User: How does an antibody grip a helical surface where charged glutamates, lysines and arginines lie among greasy side chains? Covering the greasy parts risks stripping water from the charges. The target is a transcriptional regulator from a Desulfurococcaceae archaeon: MSSLSPLQCEKFTRELMPALRAALAITMVREYGLSVYRTAKLLDIAPAAVSNYLAERRSNKKLVRKLLEDKKYAIYVKEYSMKIIRNEIRVDEVMCFFCKLFYE

The starting binder is an antibody Fv: VH: QVQLQQSGPELVKPGASVKMSCKASGYTFTDYSIGWVKQRTGQGLEWIGEIGILLDVTYYNEKFKDKATLTADKSSNTAYMQLSSLTSEDSAVYFCARGDRFYTEYLDYWGQGTTVTVSS VL: DIELTQSPASLSASVGETVTITCRASGNIDDRLAWYQQKQGKSPQLLVYKASSLADGVPSRFSGSGSGTQYSLKINSLQPEDFGSYYCQHRYGLSPATFGGGTKLEIK

The two are predicted to dock like this:
Amino acid sequence: MSSLSPLQCEKFTRELMPALRAALAITMVREYGLSVYRTAKLLDIAPAAVSNYLAERRSNKKLVRKLLEDKKYAIYVKEYSMKIIRNEIRVDEVMCFFCKLFYE
Amino acid sequence: QVQLQQSGPELVKPGASVKMSCKASGYTFTDYSIGWVKQRTGQGLEWIGEIGILLDVTYYNEKFKDKATLTADKSSNTAYMQLSSLTSEDSAVYFCARGDRFYTEYLDYWGQGTTVTVSS
Amino acid sequence: DIELTQSPASLSASVGETVTITCRASGNIDDRLAWYQQKQGKSPQLLVYKASSLADGVPSRFSGSGSGTQYSLKINSLQPEDFGSYYCQHRYGLSPATFGGGTKLEIK
């Protein structure tokens, strides 16, 4: 696996990871009908963070929409959300997959 | 020209298993899911389950969780359903159908059905 | 789990009439409802998705409506080819997909 450049690492941490958490949270609540509380536990974040994502606050709205609406990314978000719900994959493994998909 | 071509009719004995196929063409197989629906003669439609092709995520109706097994082969664009421990209640037509690629709410293209007859 | 109650179970009507079939959900399904037509001996075909959107190739005499827990399929100016069975369906959240019990439409 090729390593990220310093700039790509900063973009991954600052922009992609929060946007992916938002996309996963929105999918779990709006599409799978989970509570804010259960979603927060699954993603290991505060319930307030989930609420902010649902209200489209404190997130990169353009990147979140891309993750939810671009067919290639949206399918992965949907299916990985279910795998997380079922404890078949950890959130950090999903983050690593998307890092590779975006930057490689 | 989306097509779902299902395997032919099956005549089987009680207690046996059967595996039927659903071959997709005319679209990108991994962009969608395949759902499976049961219909007994003169009866309504019953949802069995669904498989998301990209990551093999399966969804089952609890009634069929121990009866049906859904798989897919991306290289041949084919989804499969295996039914185990067959009884006369399993005699039915079984349809495969393509599910919406983002959020499965409906089944837009259907196969022709596979008739399974379980005879004693 | 969400249950769908479809009515009527059967319906007879003449060519040219307008008919309405209803589907009631046991809880809010947020317009995540589809309608299918199945002619005898054939596979089902999608008519309506997202409660009110017509599938490609479906004649404009078909329309879907409703929200929350109550939904309807309306067929204006009924044609001979509209004979068959009609099913509503929903899928939302972690619940399995559910079909209504069906409505058999017979043309007089």

Expert: All structures and binding outcomes here are model outputs, not measurements. Numbering runs sequentially along each chain. Binder residues carry HC or LC, for heavy or light chain, and the rest are the target's. Initially, CDR-H2 lies along the target helix bearing Ile75, Tyr76, Glu79, Met82 and Lys83, while CDR-H3 reaches Lys71 and Lys78, and the LC meets Arg30 to Leu34. Each round is compared with the parent, the best design so far.

User: With HC Ile53 to Val and HC Leu54 to Trp, does the binder hold on more tightly?

Expert: Seemingly not; its predicted grip loosens greatly. In CDR-H2, HC position 53 only grazes Glu79 either way. HC Leu54 rests on Ile75 and Tyr76, whereas Trp leaves Ile75 and reaches Phe97. The indole may be too bulky, though the two substitutions cannot be separated.

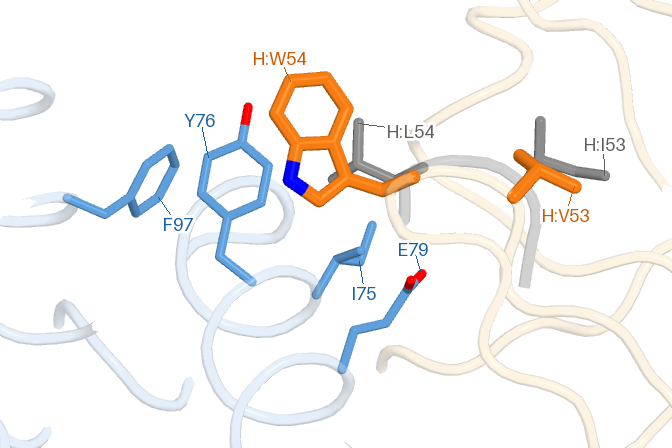
HC Leu54 to Trp and HC Ile53 to Val near target Ile75, Tyr76, Glu79 and Phe97, with old side chains gray, new ones orange and target residues blue. Only one of the repeated predictions is pictured each time, with dashes for its possible hydrogen bonds; some don't hold up in repeat predictions, and the text doesn't count them.

User: What is your best estimate for LC Tyr92 to Thr?

Expert: It weakens binding, by this estimate. The CDR-L3 tyrosine hydrogen-bonds to the backbone of Arg30, while the shorter threonine merely brushes Glu31. Whether that lost bond is the cause is unclear.

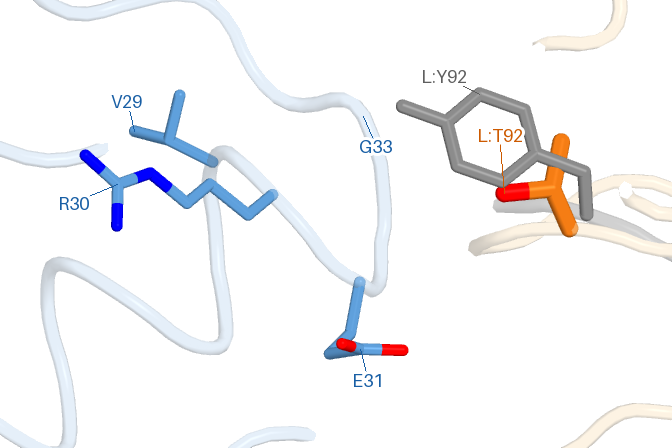
LC Tyr92 to Thr beside target Arg30 and Glu31.

User: Up, down or flat for HC Leu54 to Val with HC Thr58 to Lys?

Expert: Up, in the prediction. Valine keeps Ile75 and Tyr76 and adds Glu79, perhaps because a shorter side chain lets the loop sit closer. HC position 58 bonds to Arg86 through its backbone before and after. Neither earns sole credit, and both enter the parent.

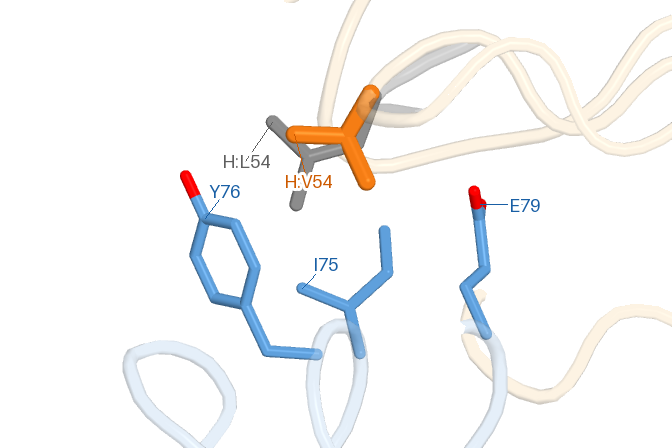
HC Leu54 to Val against target Ile75, Tyr76 and Glu79.

User: Does HC Leu55 to Ile tighten the hold?

Expert: Seemingly not; the modelled grip stays similar. Both isomers nestle against Tyr76, Glu79, Tyr80 and Lys83 and make a backbone hydrogen bond to Glu79. HC Phe102 loses its backbone bond to Lys78, apparently at little cost. Leucine stays.

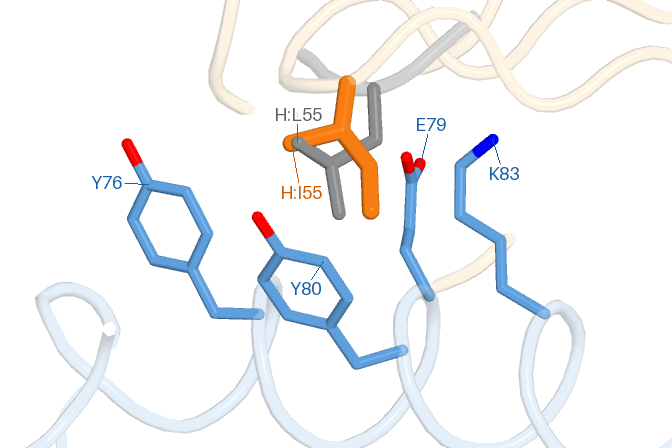
HC Leu55 to Ile among target Tyr76, Glu79, Tyr80 and Lys83.

User: Would HC Gly52 to His strengthen, weaken or preserve binding?

Expert: Weaken it sharply, by this estimate. Histidine presses on Glu79, which glycine only skims, and the binder shifts. HC Val54 loses Glu79, and hydrogen bonds from HC Tyr59 to target Tyr32 and from LC Arg32 to Arg30 disappear. The ring probably lacks room.

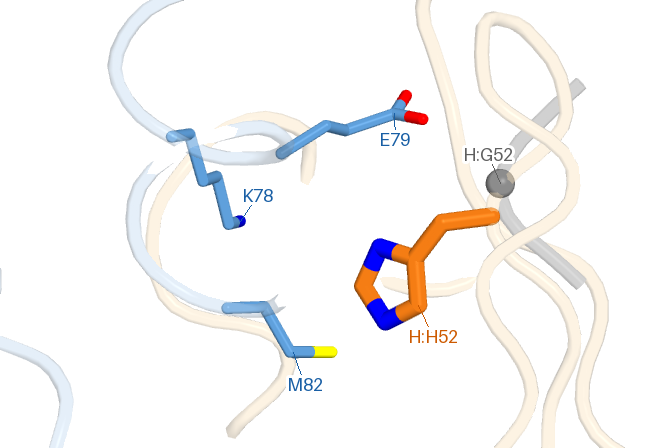
HC Gly52 to His near target Lys78, Glu79 and Met82.

User: Which way does binding go with HC Asp56 to Tyr and HC Arg101 to Gly?

Expert: Up, as computed. Both positions have only marginal contact before and after, yet HC Ile53 and HC Val54 gain backbone hydrogen bonds to Glu79, and HC Asp100 forms a salt bridge with Lys71. HC Tyr59 lets go of target Tyr32 and Met82, and HC Phe102 loses its bond to Lys78. Removing a negative charge near Glu79, or a positive one near Lys71, may help the loops settle. The pair carries forward.

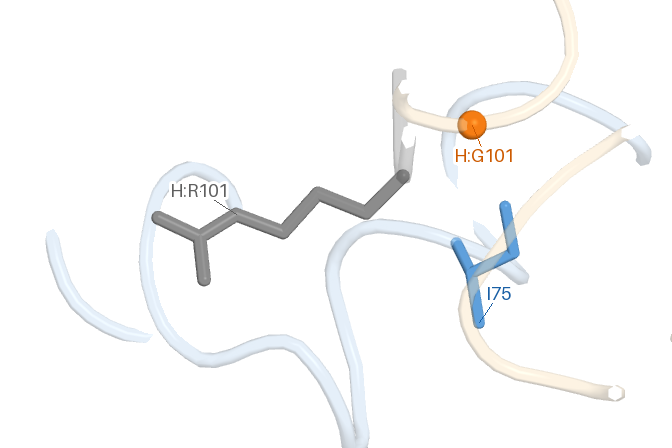
HC Arg101 to Gly beside target Ile75.

User: Is the hold tighter with HC Gly52 to Tyr and HC Phe102 to His?

Expert: Seemingly not; the predicted grip is far looser. In the parent, HC Gly52 lies close to Glu79 and HC Phe102 covers Glu79 and Met82. The variant has no reliable placement, so its contacts cannot explain the drop.

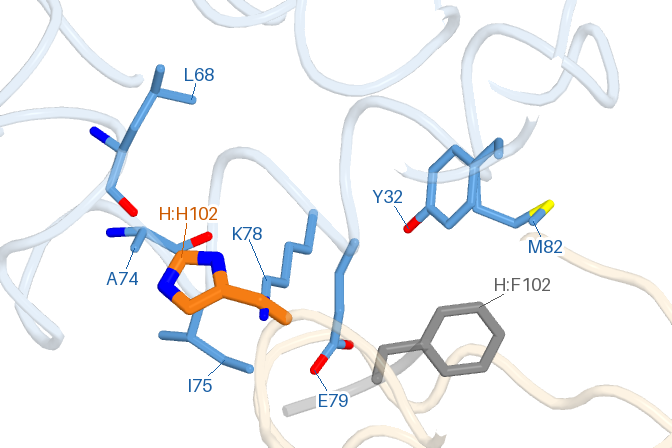
HC Phe102 to His, overlaid on the parent's pose, near target Lys78, Glu79 and Met82.

User: And your estimate for HC Gly52 to Tyr alone?

Expert: Much weaker binding, by this estimate. Tyrosine touches Ile75, Lys78 and Glu79 and hydrogen-bonds to Lys78, and HC Tyr59 regains its contacts. But HC Ile53 loses its bond to Glu79, HC Val54 its packing there, and HC Asp100 its salt bridge. As with histidine, a ring seems to gain contacts by displacing its neighbors.

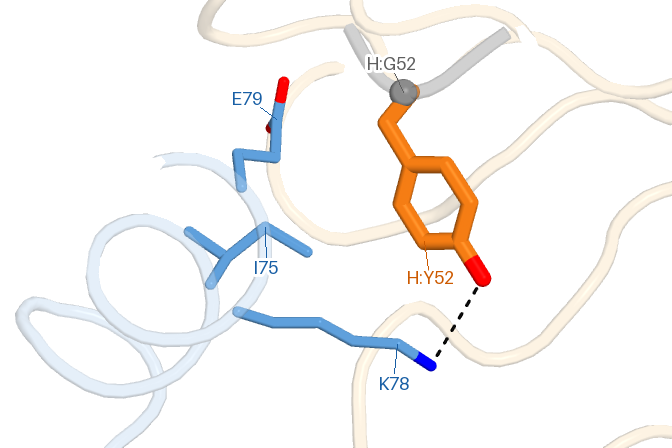
HC Gly52 to Tyr against target Ile75, Lys78 and Glu79.

User: Up, down or flat for HC Val54 to Leu with HC Val57 to Met?

Expert: Far down, in the model. Methionine keeps valine's contacts with Glu79, Met82 and Lys83 and extends to Arg86. Leucine retains Ile75 and Tyr76 but gives up Glu79, backbone bond included, and HC Ile53 loses its bond too. Either longer side chain could be lifting the loop away.

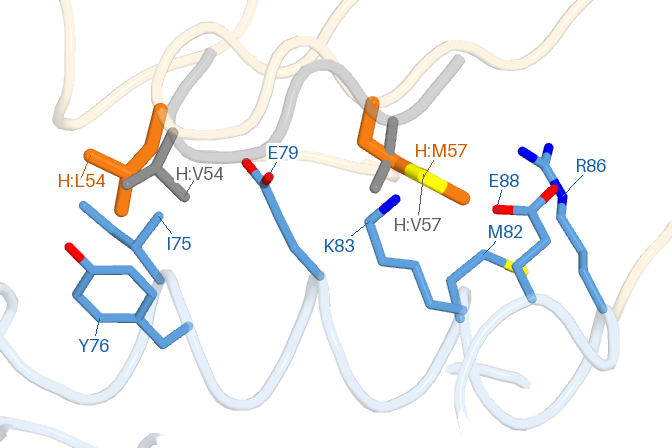
HC Val54 to Leu and HC Val57 to Met along target Ile75, Tyr76, Glu79, Met82, Lys83 and Arg86.

User: Does the HC Phe102 to Asp variant hold on more tightly?

Expert: Seemingly not; its computed grip slackens greatly. The CDR-H3 ring lies on Glu79 and Met82, while aspartate scarcely reaches Glu31 and Lys78, and HC Tyr103 leaves target Tyr32. A small carboxylate probably cannot replace that nonpolar cover in a spot flanked by glutamates.

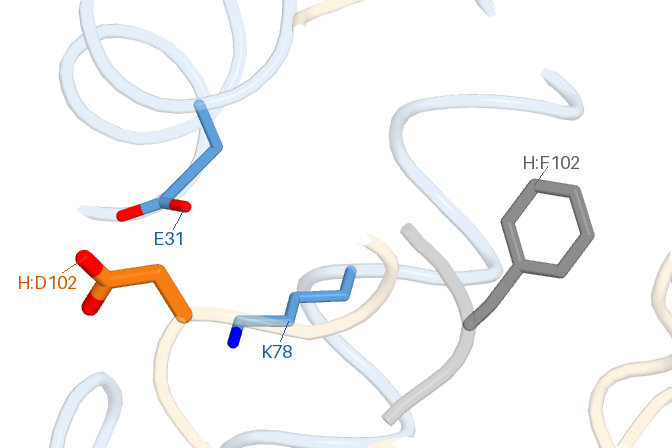
HC Phe102 to Asp near target Glu31 and Lys78, with the parent overlaid on the variant's pose.

User: What do you expect from LC Tyr92 to Arg?

Expert: Binding is preserved, by this estimate. Tyrosine bonds to the Arg30 backbone and touches Gly33, whereas arginine makes no lasting contact. HC Tyr56 meanwhile gains a backbone bond to Glu79. Tyrosine stays, though it appears dispensable here, and the contacts leave unclear why threonine fares worse in an earlier parent.

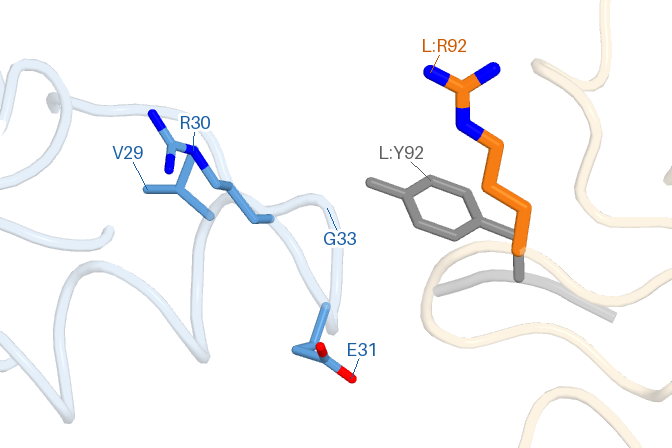
LC Tyr92 to Arg near target Arg30, Glu31 and Gly33.

User: Up, down or flat for HC Leu55 to Trp with HC Asp100 to Glu?

Expert: Steeply down, by prediction, and the model cannot settle on a docking. Tryptophan may overfill leucine's niche between Tyr76, Tyr80 and Lys83, or the longer glutamate may misalign the salt bridge to Lys71.

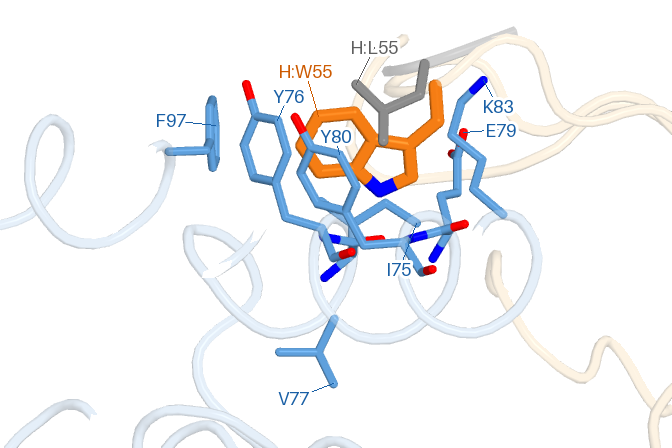
HC Leu55 to Trp, overlaid on the parent's pose, among target Tyr76, Glu79, Tyr80 and Lys83.

User: Do HC Gly52 to Ser and HC Leu55 to Met firm up the grip?

Expert: Seemingly not; the modelled grip is much looser, with no trustworthy arrangement to inspect. Even serine might crowd Glu79, or flexible methionine might fill leucine's niche poorly, but neither is tested alone.

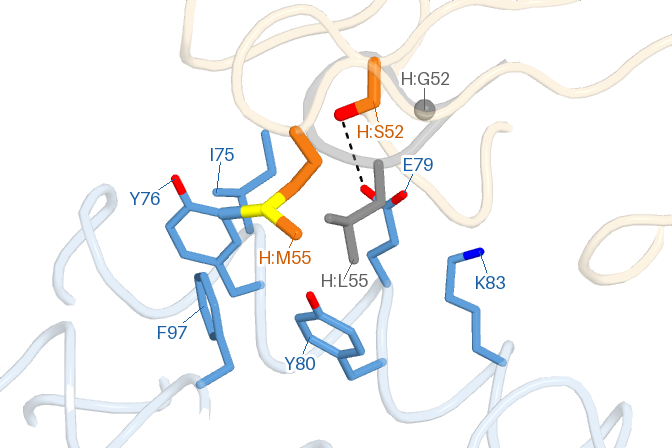
HC Gly52 to Ser and HC Leu55 to Met near target Tyr76, Glu79, Tyr80 and Lys83.

User: Would HC Ile53 to Lys strengthen, weaken or preserve binding?

Expert: Weaken it greatly, by this estimate, leaving the binder's position uncertain. Lysine might look like a partner for Glu79, but isoleucine bonds to it through the backbone. The branched, nonpolar side chain may support the loop shape that this bond needs.

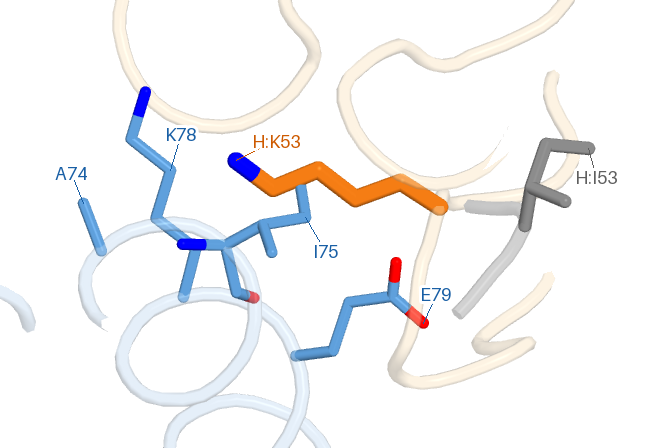
HC Ile53 to Lys, overlaid on the parent's pose, near target Ile75, Lys78 and Glu79.

User: Which direction for HC Val57 to Ile with HC Asp100 to Leu?

Expert: Far down, as modelled. Isoleucine keeps Glu79 and Lys83 but loses Met82, and HC Val54 drops its bond to Glu79. Uncharged leucine cannot replace the aspartate's salt bridge and only grazes Lys71 and Lys78. Either substitution could be responsible.

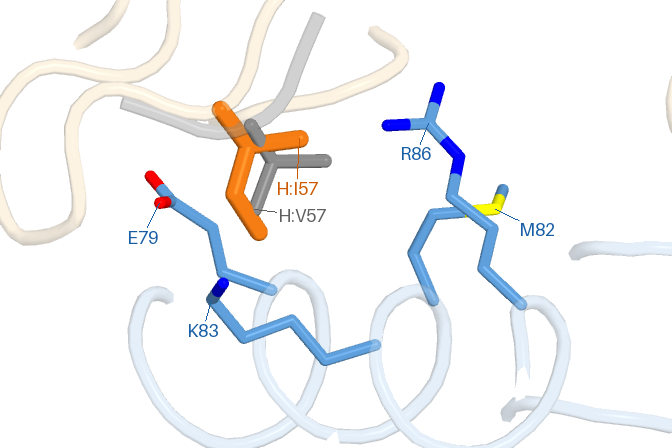
HC Val57 to Ile beside target Glu79, Met82 and Lys83.

User: Is the grip tighter with HC Leu55 to Phe and HC Gly101 to Glu?

Expert: Seemingly not; it loosens greatly in the prediction, and no dependable complex emerges. A rigid ring may not fit leucine's place by Tyr76 and Tyr80, and glutamate adds bulk and charge where glycine skims Lys71 and Ile75. Both explanations are conjecture.

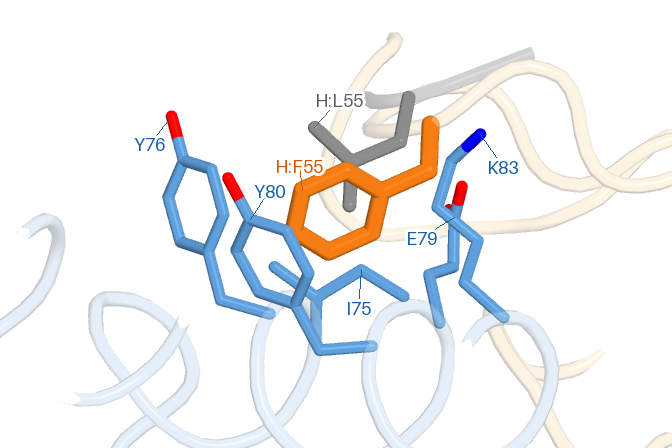
HC Leu55 to Phe, overlaid on the parent's pose, among target Tyr76, Glu79, Tyr80 and Lys83.

User: What is your estimate for HC Tyr103 to Ile?

Expert: It strengthens binding, by this estimate, and is kept. The CDR-H3 tyrosine leans on target Glu31 and Tyr32, while isoleucine touches only Tyr32. A compact nonpolar group may suit that ring while leaving Glu31 freer to meet water.

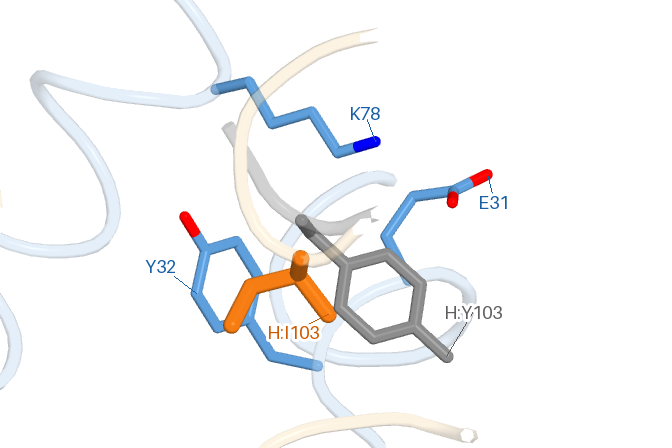
HC Tyr103 to Ile near target Glu31, Tyr32 and Lys78.

User: Which design comes out best overall?

Expert: That variant, predicted to bind far better than the start, with a confidently modelled interface. It carries HC Val54, Tyr56, Lys58, Gly101 and Ile103: VH: QVQLQQSGPELVKPGASVKMSCKASGYTFTDYSIGWVKQRTGQGLEWIGEIGIVLYVKYYNEKFKDKATLTADKSSNTAYMQLSSLTSEDSAVYFCARGDGFITEYLDYWGQGTTVTVSS VL: DIELTQSPASLSASVGETVTITCRASGNIDDRLAWYQQKQGKSPQLLVYKASSLADGVPSRFSGSGSGTQYSLKINSLQPEDFGSYYCQHRYGLSPATFGGGTKLEIK

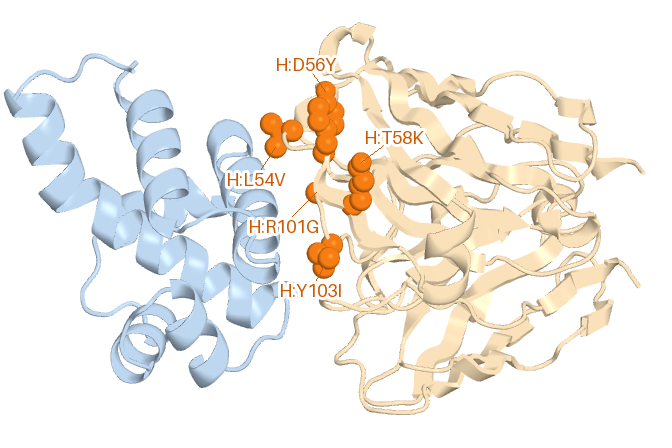
The whole final complex, with the target pale blue, the binder pale orange and side chains that differ from the start as orange spheres.

User: So what does this target want from a binder?

Expert: The predictions favor a CDR-H2 lying close to the helix, with the backbone of HC residues 53 to 55 hydrogen-bonding to Glu79. That goes with glycine at HC 52, isoleucine at HC 53, compact valines at HC 54 and 57, and leucine or isoleucine at HC 55 against Tyr76 and Tyr80. The backbone of HC 58 holds Arg86.

In CDR-H3, they favor phenylalanine at HC 102 over Glu79 and Met82, and isoleucine at HC 103 on target Tyr32. Aspartate at HC 100, paired with Lys71, and glycine at HC 101 belong to the best design, though neither is tested alone. LC Leu94 covers target Tyr32 and Met82, while LC 92 accepts tyrosine or arginine.

The clearest things to avoid are rings at HC 52, lysine at HC 53 and aspartate at HC 102. Larger side chains at HC 54, 55 and 57 also look unfavorable, on evidence from paired substitutions. In these models, extra contacts are a poor trade when they disturb the loop's fit around Glu79.